The starting design is a nanobody, modelled with its CDR1 and CDR3 loops against an edge strand of the target, a FeoA-like domain protein from Eubacteriales.

Target sequence: MEGVGCMPLTMAREGEENVIKKIGGREETRQFLENLGFVSGGTVTVISEINGNMIVNVKDSRVAIGKDMANHIMV

Starting nanobody: QVQLVESGGGLVQAGGSLRLSCAASGIELEYFNVAWYRQDPGKQRALVARISHTGSTDYDDSVKGRFTISRDNAKNTVHLQMNSLKPEDTAVYYCNAAVVAGPDEYWGQGTQVTVSS

This is the structural model for those sequences.
Amino acid sequence: MEGVGCMPLTMAREGEENVIKKIGGREETRQFLENLGFVSGGTVTVISEINGNMIVNVKDSRVAIGKDMANHIMV
Amino acid sequence: QVQLVESGGGLVQAGGSLRLSCAASGIELEYFNVAWYRQDPGKQRALVARISHTGSTDYDDSVKGRFTISRDNAKNTVHLQMNSLKPEDTAVYYCNAAVVAGPDEYWGQGTQVTVSS
Repeated sequence: MEGVGCMPLTMAREGEENVIKKIGGREETRQFLENLGFVSGGTVTVISEINGNMIVNVKDSRVAIGKDMANHIMV
Repeated sequence: QVQLVESGGGLVQAGGSLRLSCAASGIELEYFNVAWYRQDPGKQRALVARISHTGSTDYDDSVKGRFTISRDNAKNTVHLQMNSLKPEDTAVYYCNAAVVAGPDEYWGQGTQVTVSS
């Protein structure tokens, strides 16, 4: 699906639940993020940003991820 | 203003125990992968023990069965219980917190562990 209404997670508003549309990047990056629970059709919420890192809620778990990785998560 | 502060190091005789603590401010360790590293003079830091954001642990073979890493999310701390210490365990020990995805990480200033025979 072409990315009409699609944005990287780094542009999402804090506290707003989003549905993941796709995971970008190289196959290794996609598999890594998918293994952490970032999957197409799943949900993700940005909780906060601390020192350029993003705290996100995915599959009822909060994790710190870097902005470069968050840019691969399209919502 | 992220800060990791190690404590609990010191001088101990072989066979003894120490408990290292890593206290964090500016981040919640619960959301990070956390590890203890050691550094010998003139060498690169080496992994000793790690605890993932899900609670999974892994240890260097030389410390397996003697050291235990744990986290206390309520106190925002991670610990390294060091039992059956040997002179070879003498090093500066560093706490490390790494984002779960990406290259970003934070380091403490280190705490000296010295094991005398």

Residues are numbered sequentially along each chain, not by an antibody scheme. Every structure and outcome here comes from computational prediction, with nothing measured in a lab.

In CDR3, the backbones of Val100 and Ala101 hydrogen-bond to the target's Ala64 and Gly66. Val100 also rests against the target's Leu36 and Val63, and Ala101 against its Phe32, Ile65 and Met69. Val99 meets the target's Asn53, Ala64 and Ile65, while Asp104 and Tyr106 both reach Asn53.

In CDR1, Tyr31 lies across the target's Ile55, Arg62 and Val63 and makes a backbone hydrogen bond to Ala64, which the nanobody's own Phe32 also touches. His53 of CDR2 contacts the target's Val63.

Each trial makes one mutation in the template, meaning the best design so far.

## Trial 1: V99F

The V99F variant has been scored against the template, and its predicted binding is far worse. The nanobody's Val99 fits against the target's Asn53, Ala64 and Ile65, but with phenylalanine there, the complex cannot be modelled reliably. A ring probably needs more room than this spot beside the strand offers. Val99 stays.

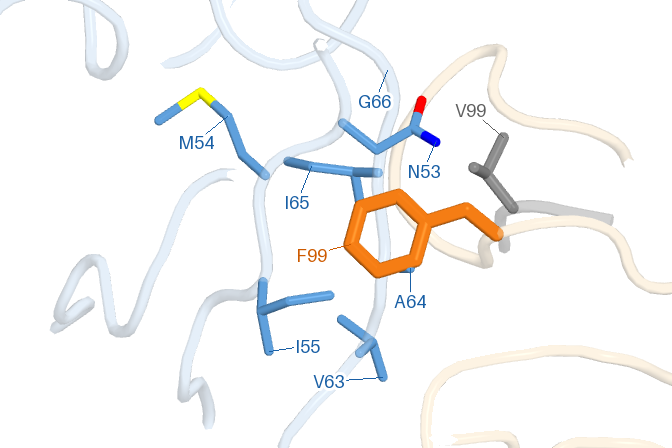
V99F laid onto the template's pose near the target's Asn53, Ala64 and Ile65, with the old side chain gray, the new one orange and target residues blue. Dashes in these pictures mark polar contacts in a single prediction; some don't hold up in repeat predictions, and the text doesn't count them.

## Trial 2: E30D

The E30D variant is predicted to bind the target better. Glu30 in CDR1 has no consistent target contact, and the shorter aspartate only grazes the target's Arg62. In CDR3, Asp104 gains a hydrogen bond to the target's Asn53, Tyr106 switches its bond from Asn53 to Asn51, and Val99 loses touch with Ile65. The benefit may be indirect, through a small shift in how the loops sit. This variant becomes the template.

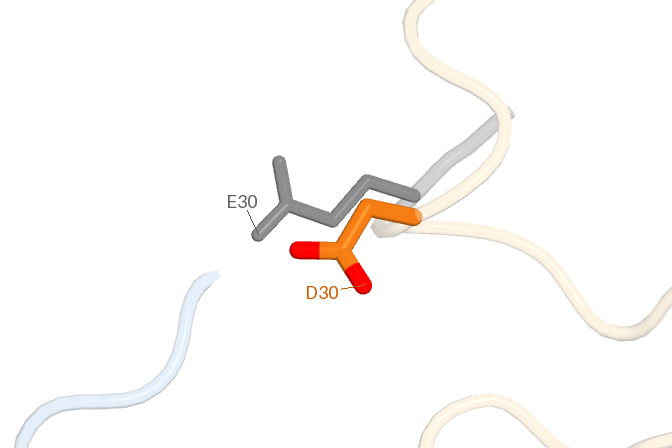
E30D, with no target residue close enough to be drawn.

## Trial 3: D104A

Here is the call for D104A: predicted binding is down. The nanobody's Asp104 rests against the target's Asn53 and hydrogen-bonds to it, whereas alanine hardly reaches it. Tyr106 picks up a bond to Asn53 and Val99 regains Ile65, but Val100 slips off the target's Leu36. A carboxylate is a natural partner for an asparagine amide, and losing it likely contributes to the drop. Asp104 is kept.

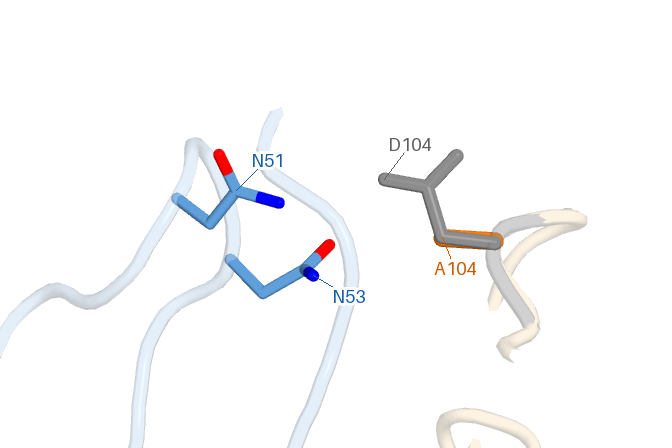
D104A beside the target's Asn51 and Asn53.

## Trial 4: V99P

With V99P, modelled binding comes out about equal to the template's. Proline keeps valine's contacts with the target's Asn53 and Ala64 and adds Ile65. Nearby, the nanobody's Phe32 reaches Ile55, Asp104 trades its earlier Asn53 contacts for a backbone hydrogen bond, and Tyr106 moves from Asn51 to the backbone of Ile50. Set beside V99F, this suggests that position 99 needs a compact residue. The template is unchanged.

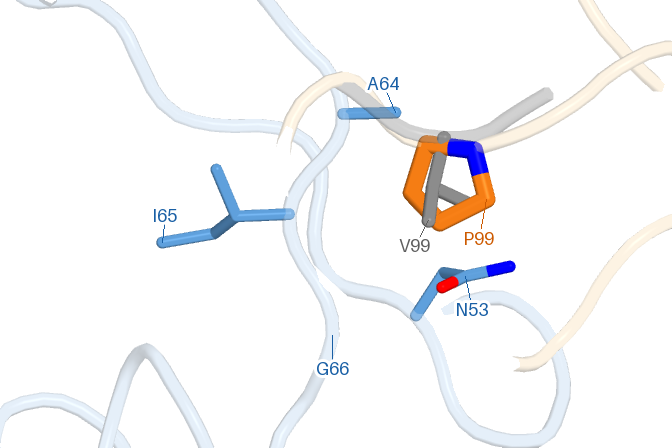
V99P with the target's Asn53, Ala64, Ile65 and Gly66.

## Trial 5: F32I

Scored against the template, F32I is judged far worse in predicted binding. The nanobody's Phe32 leans on the target's Ala64, and the isoleucine version finds no dependable placement on the target. Both side chains are hydrophobic, so shape is the likelier issue: a flat ring may cover Ala64, or brace the loops, in a way a branched chain cannot. The mutation is dropped.

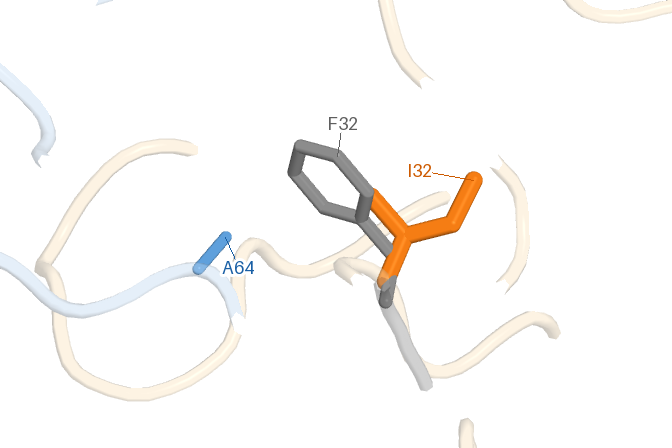
F32I laid onto the template's pose, next to the target's Ala64.

## Trial 6: A101W

The A101W variant is expected to bind the target far worse. The methyl group of the nanobody's Ala101 nestles among the target's Phe32, Ile65 and Met69, while its backbone bonds to Gly66. With tryptophan, the binding arrangement becomes uncertain. The large indole probably overfills this hollow and keeps the backbone from its partner. Ala101 stays.

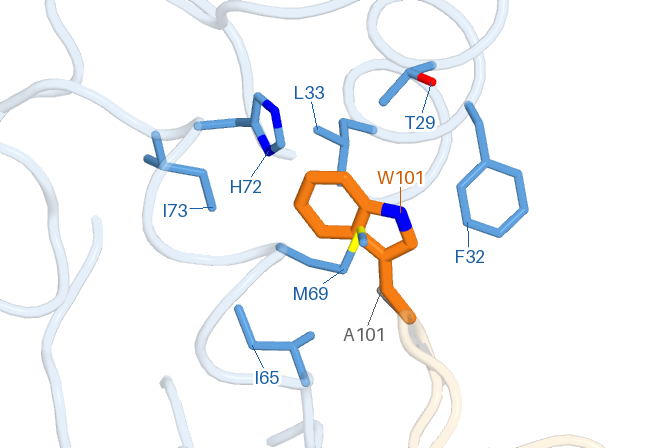
A101W among the target's Phe32, Leu33, Ile65 and Met69.

## Trial 7: A101L

For A101L, the call is that computed binding is sharply down. Leucine is much smaller than tryptophan and chemically suits the target's Phe32, Ile65 and Met69, yet again no trustworthy complex emerges. Alanine seems already to fill the available space, a reminder that a hydrophobic pocket does not always have room for more. The template keeps it.

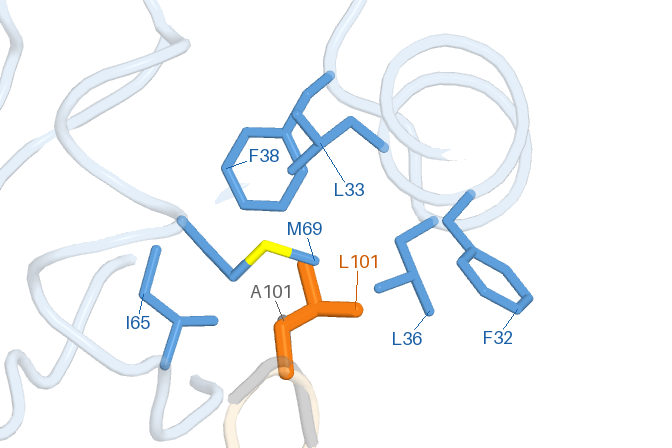
A101L near the target's Phe32, Leu36, Ile65 and Met69.

## Trial 8: Y31L

With Y31L, predicted binding comes out far weaker than the template's. The nanobody's Tyr31 spans the target's Ile55, Arg62 and Val63, with its backbone bonded to Ala64. Leucine leaves the model unsure where the nanobody sits. An aromatic ring can lie against both hydrocarbon and an arginine's charged group, while leucine offers that charge nothing, which may explain the loss. Tyr31 is retained.

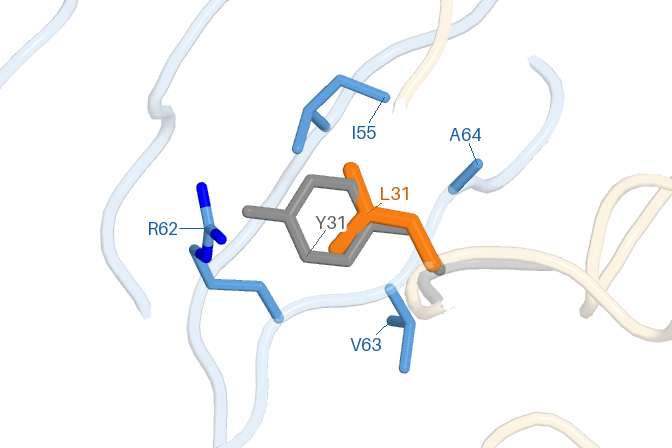
Y31L with the target's Ile55, Arg62, Val63 and Ala64.

## Trial 9: F32V

The F32V variant has been compared with the template, and its modelled binding is far worse. The complex still forms in the model, but valine only brushes the target's Ala64, where the nanobody's phenylalanine makes solid contact. Val99 regains the target's Ile65, to no avail. Together with F32I, this points to a need for a ring's reach and flat face. The phenylalanine stays.

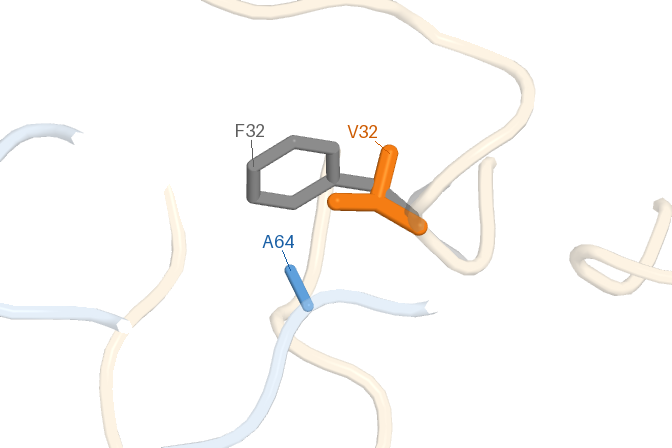
F32V next to the target's Ala64.

## Trial 10: Y31D

The Y31D variant is predicted to bind the target worse. Aspartate keeps tyrosine's contacts with the target's Ile55 and Arg62 and the backbone bond to Ala64, and it adds a salt bridge to Arg62. It loses Val63, however, and the nanobody's Val99 shifts from Ala64 to Ile65. The charge pair may explain why aspartate fares less badly than leucine, but it apparently cannot replace the ring's broad coverage. Tyr31 remains.

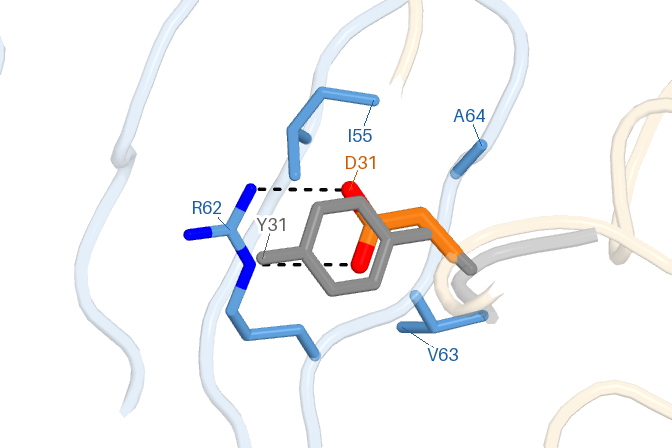
Y31D with the target's Ile55, Arg62, Val63 and Ala64.

## Trial 11: T54D

The call for T54D is that predicted binding is up. Neither threonine nor aspartate at this CDR2 position makes a lasting contact with the target, and the rest of the interface holds steady, so contacts do not explain the gain. Longer-range electrostatics or an effect on loop shape are only possibilities. The new template carries both E30D and T54D.

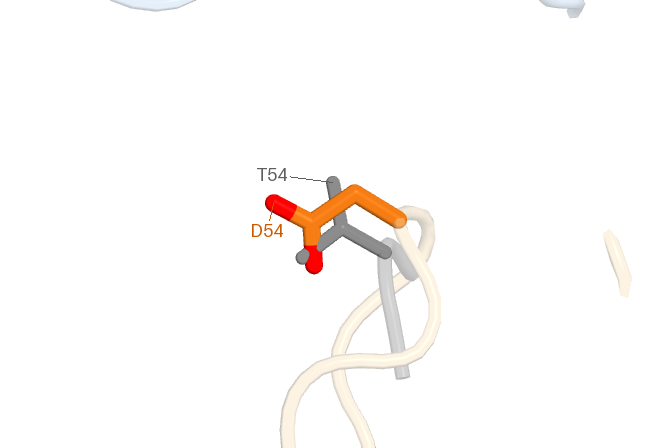
T54D, with no target residue near enough to be shown.

## Trial 12: V100I

With V100I, computed binding comes out about level with the template's. Isoleucine preserves valine's contacts with the target's Leu36 and Val63 and the backbone bond to Ala64. Both it and the nanobody's Val99 now touch Ile65 too. The hydrophobic patch seems to accept an extra carbon without rewarding it, so Val100 stays.

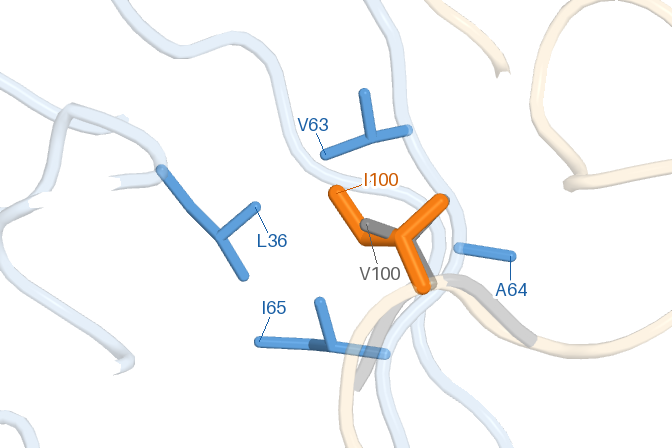
V100I against the target's Leu36, Val63, Ala64 and Ile65.

## Trial 13: V100K

Against the template, V100K is judged far worse in predicted binding. The nanobody's Val100 sits on the target's Leu36 and Val63, and with lysine no convincing bound arrangement is found. Burying a charge against these nonpolar side chains would be costly, and lysine lacks the branching that helps valine and isoleucine favor a strand-like backbone. The mutation is set aside.

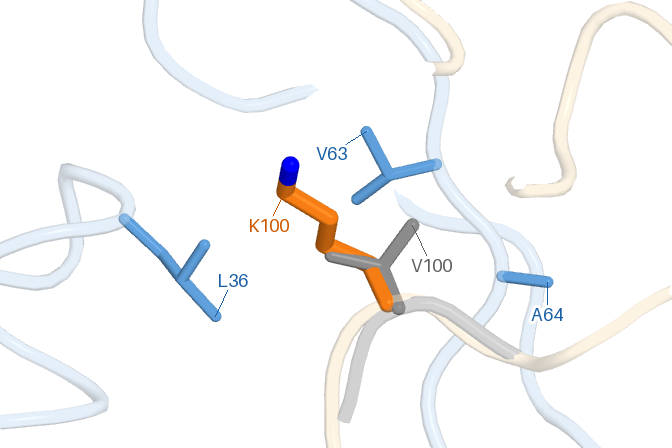
V100K near the target's Leu36, Val63 and Ala64.

## Trial 14: G26S

The G26S variant is expected to bind the target about as well as the template. Glycine and serine at this CDR1 position both just skim the target's Ile50, although the nanobody's neighboring Ile27 now settles against it. This rim position appears to tolerate a small side chain, and the added contact brings no clear benefit. Gly26 is kept.

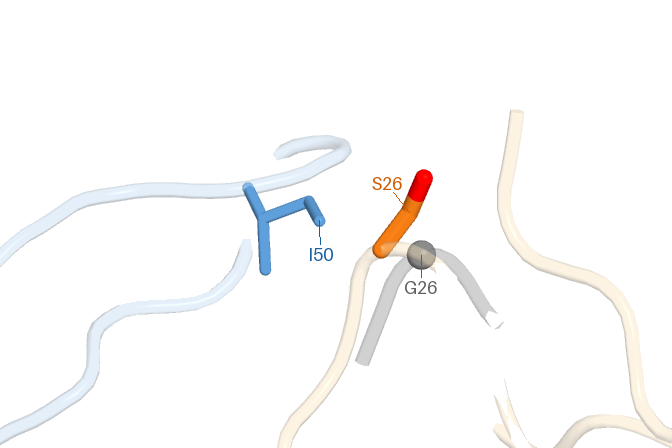
G26S beside the target's Ile50.

## Trial 15: F32Y

For F32Y, the call is that modelled binding is up. Tyrosine rests on the target's Ala64 as phenylalanine does, preserving the ring that isoleucine and valine lack. The nanobody's Ile27 also meets the target's Ile50, but that happens with G26S too, without a gain. The hydroxyl shows no hydrogen bond to the target, so the source of the improvement is unclear. F32Y joins E30D and T54D in the template.

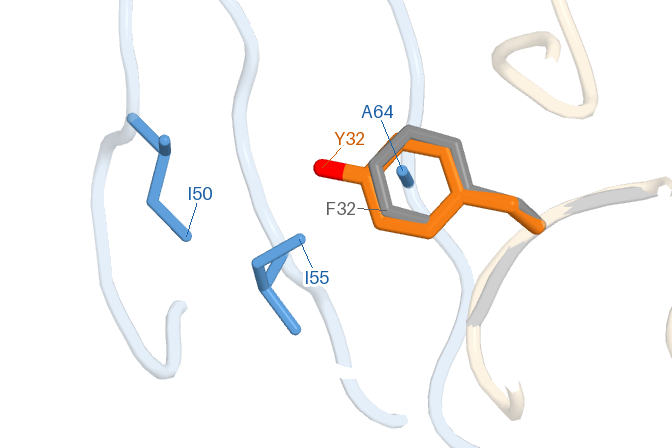
F32Y with the target's Ile50, Ile55 and Ala64.

## Trial 16: Y106I

With Y106I, predicted binding comes out roughly equal to the template's. The nanobody's Tyr106 hydrogen-bonds to the target's Asn51, which isoleucine only brushes. Meanwhile the nanobody's Val2 comes against Asn51, and Ile27 leaves the target's Ile50. The lost bond seems dispensable, perhaps because water or the new contact makes up for it. The template keeps Tyr106.

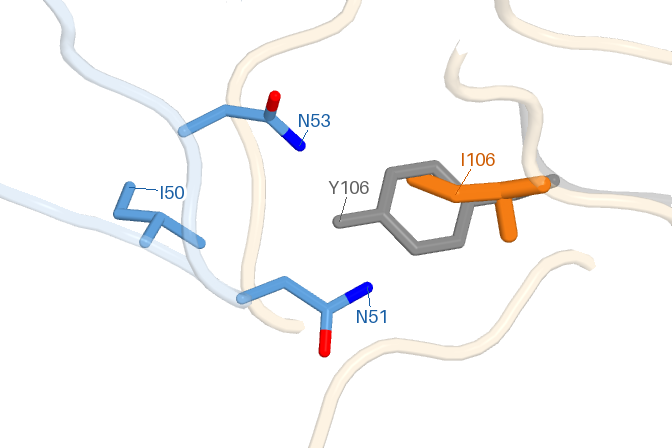
Y106I near the target's Ile50, Asn51 and Asn53.

## Trial 17: V100W

The V100W variant has been scored against the template, and its predicted binding is far worse. Valine fits against the target's Leu36 and Val63 while bonding to the backbone of Ala64, but tryptophan yields no reliable model of the complex. Since isoleucine is tolerated and lysine is not, the site appears to need both nonpolar character and modest size. Val100 stays.

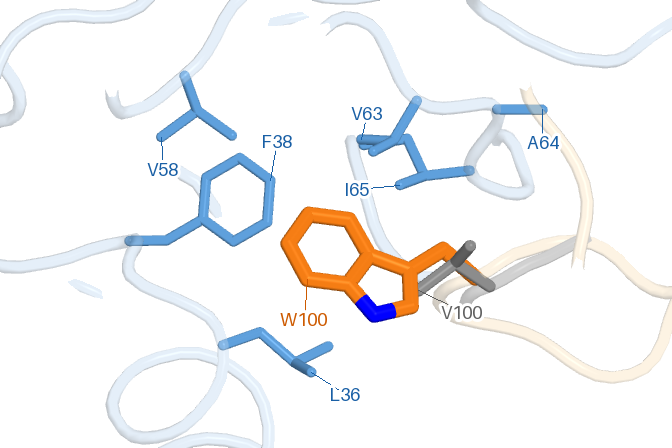
V100W among the target's Leu36, Phe38, Val63 and Ile65.

## What this target wants

The best design overall carries E30D, F32Y and T54D. It is predicted to bind far better than the starting nanobody, and its interface is modelled with confidence.

Final nanobody: QVQLVESGGGLVQAGGSLRLSCAASGIELDYYNVAWYRQDPGKQRALVARISHDGSTDYDDSVKGRFTISRDNAKNTVHLQMNSLKPEDTAVYYCNAAVVAGPDEYWGQGTQVTVSS

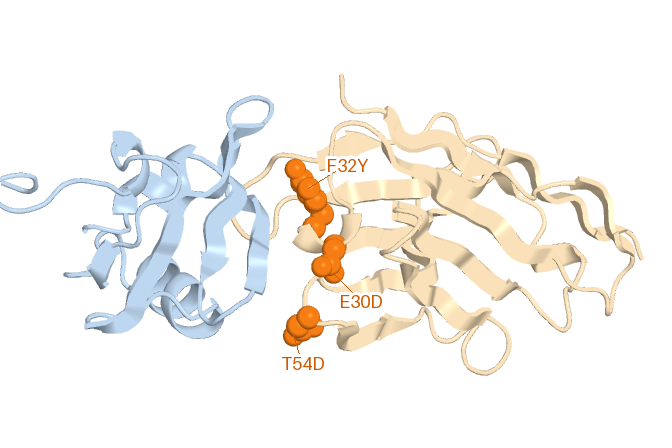
The whole final complex, with the target pale blue, the nanobody pale orange and the side chains that differ from the start as orange spheres.

The predictions favor a binder that lies close along the target's edge strand, with backbone hydrogen bonds from positions 31 and 100 to Ala64 and from 101 to Gly66. In CDR3, that calls for compact nonpolar side chains: valine or proline at 99, valine or isoleucine at 100 against the target's Leu36 and Val63, and alanine at 101 against its Phe32, Ile65 and Met69.

In CDR1, they favor aromatic rings, with tyrosine at 31 across the target's Ile55, Arg62 and Val63, and tyrosine ahead of phenylalanine at 32 over Ala64. Aspartate is preferred at 104, facing the target's Asn53, and at 30 and 54, where it helps with little or no direct contact. Positions 26 and 106 look more forgiving.

The changes to avoid, by these predictions, are large rings at 99 to 101, even leucine at 101, a lysine's charge at 100, and giving up either CDR1 ring, even in exchange for a salt bridge.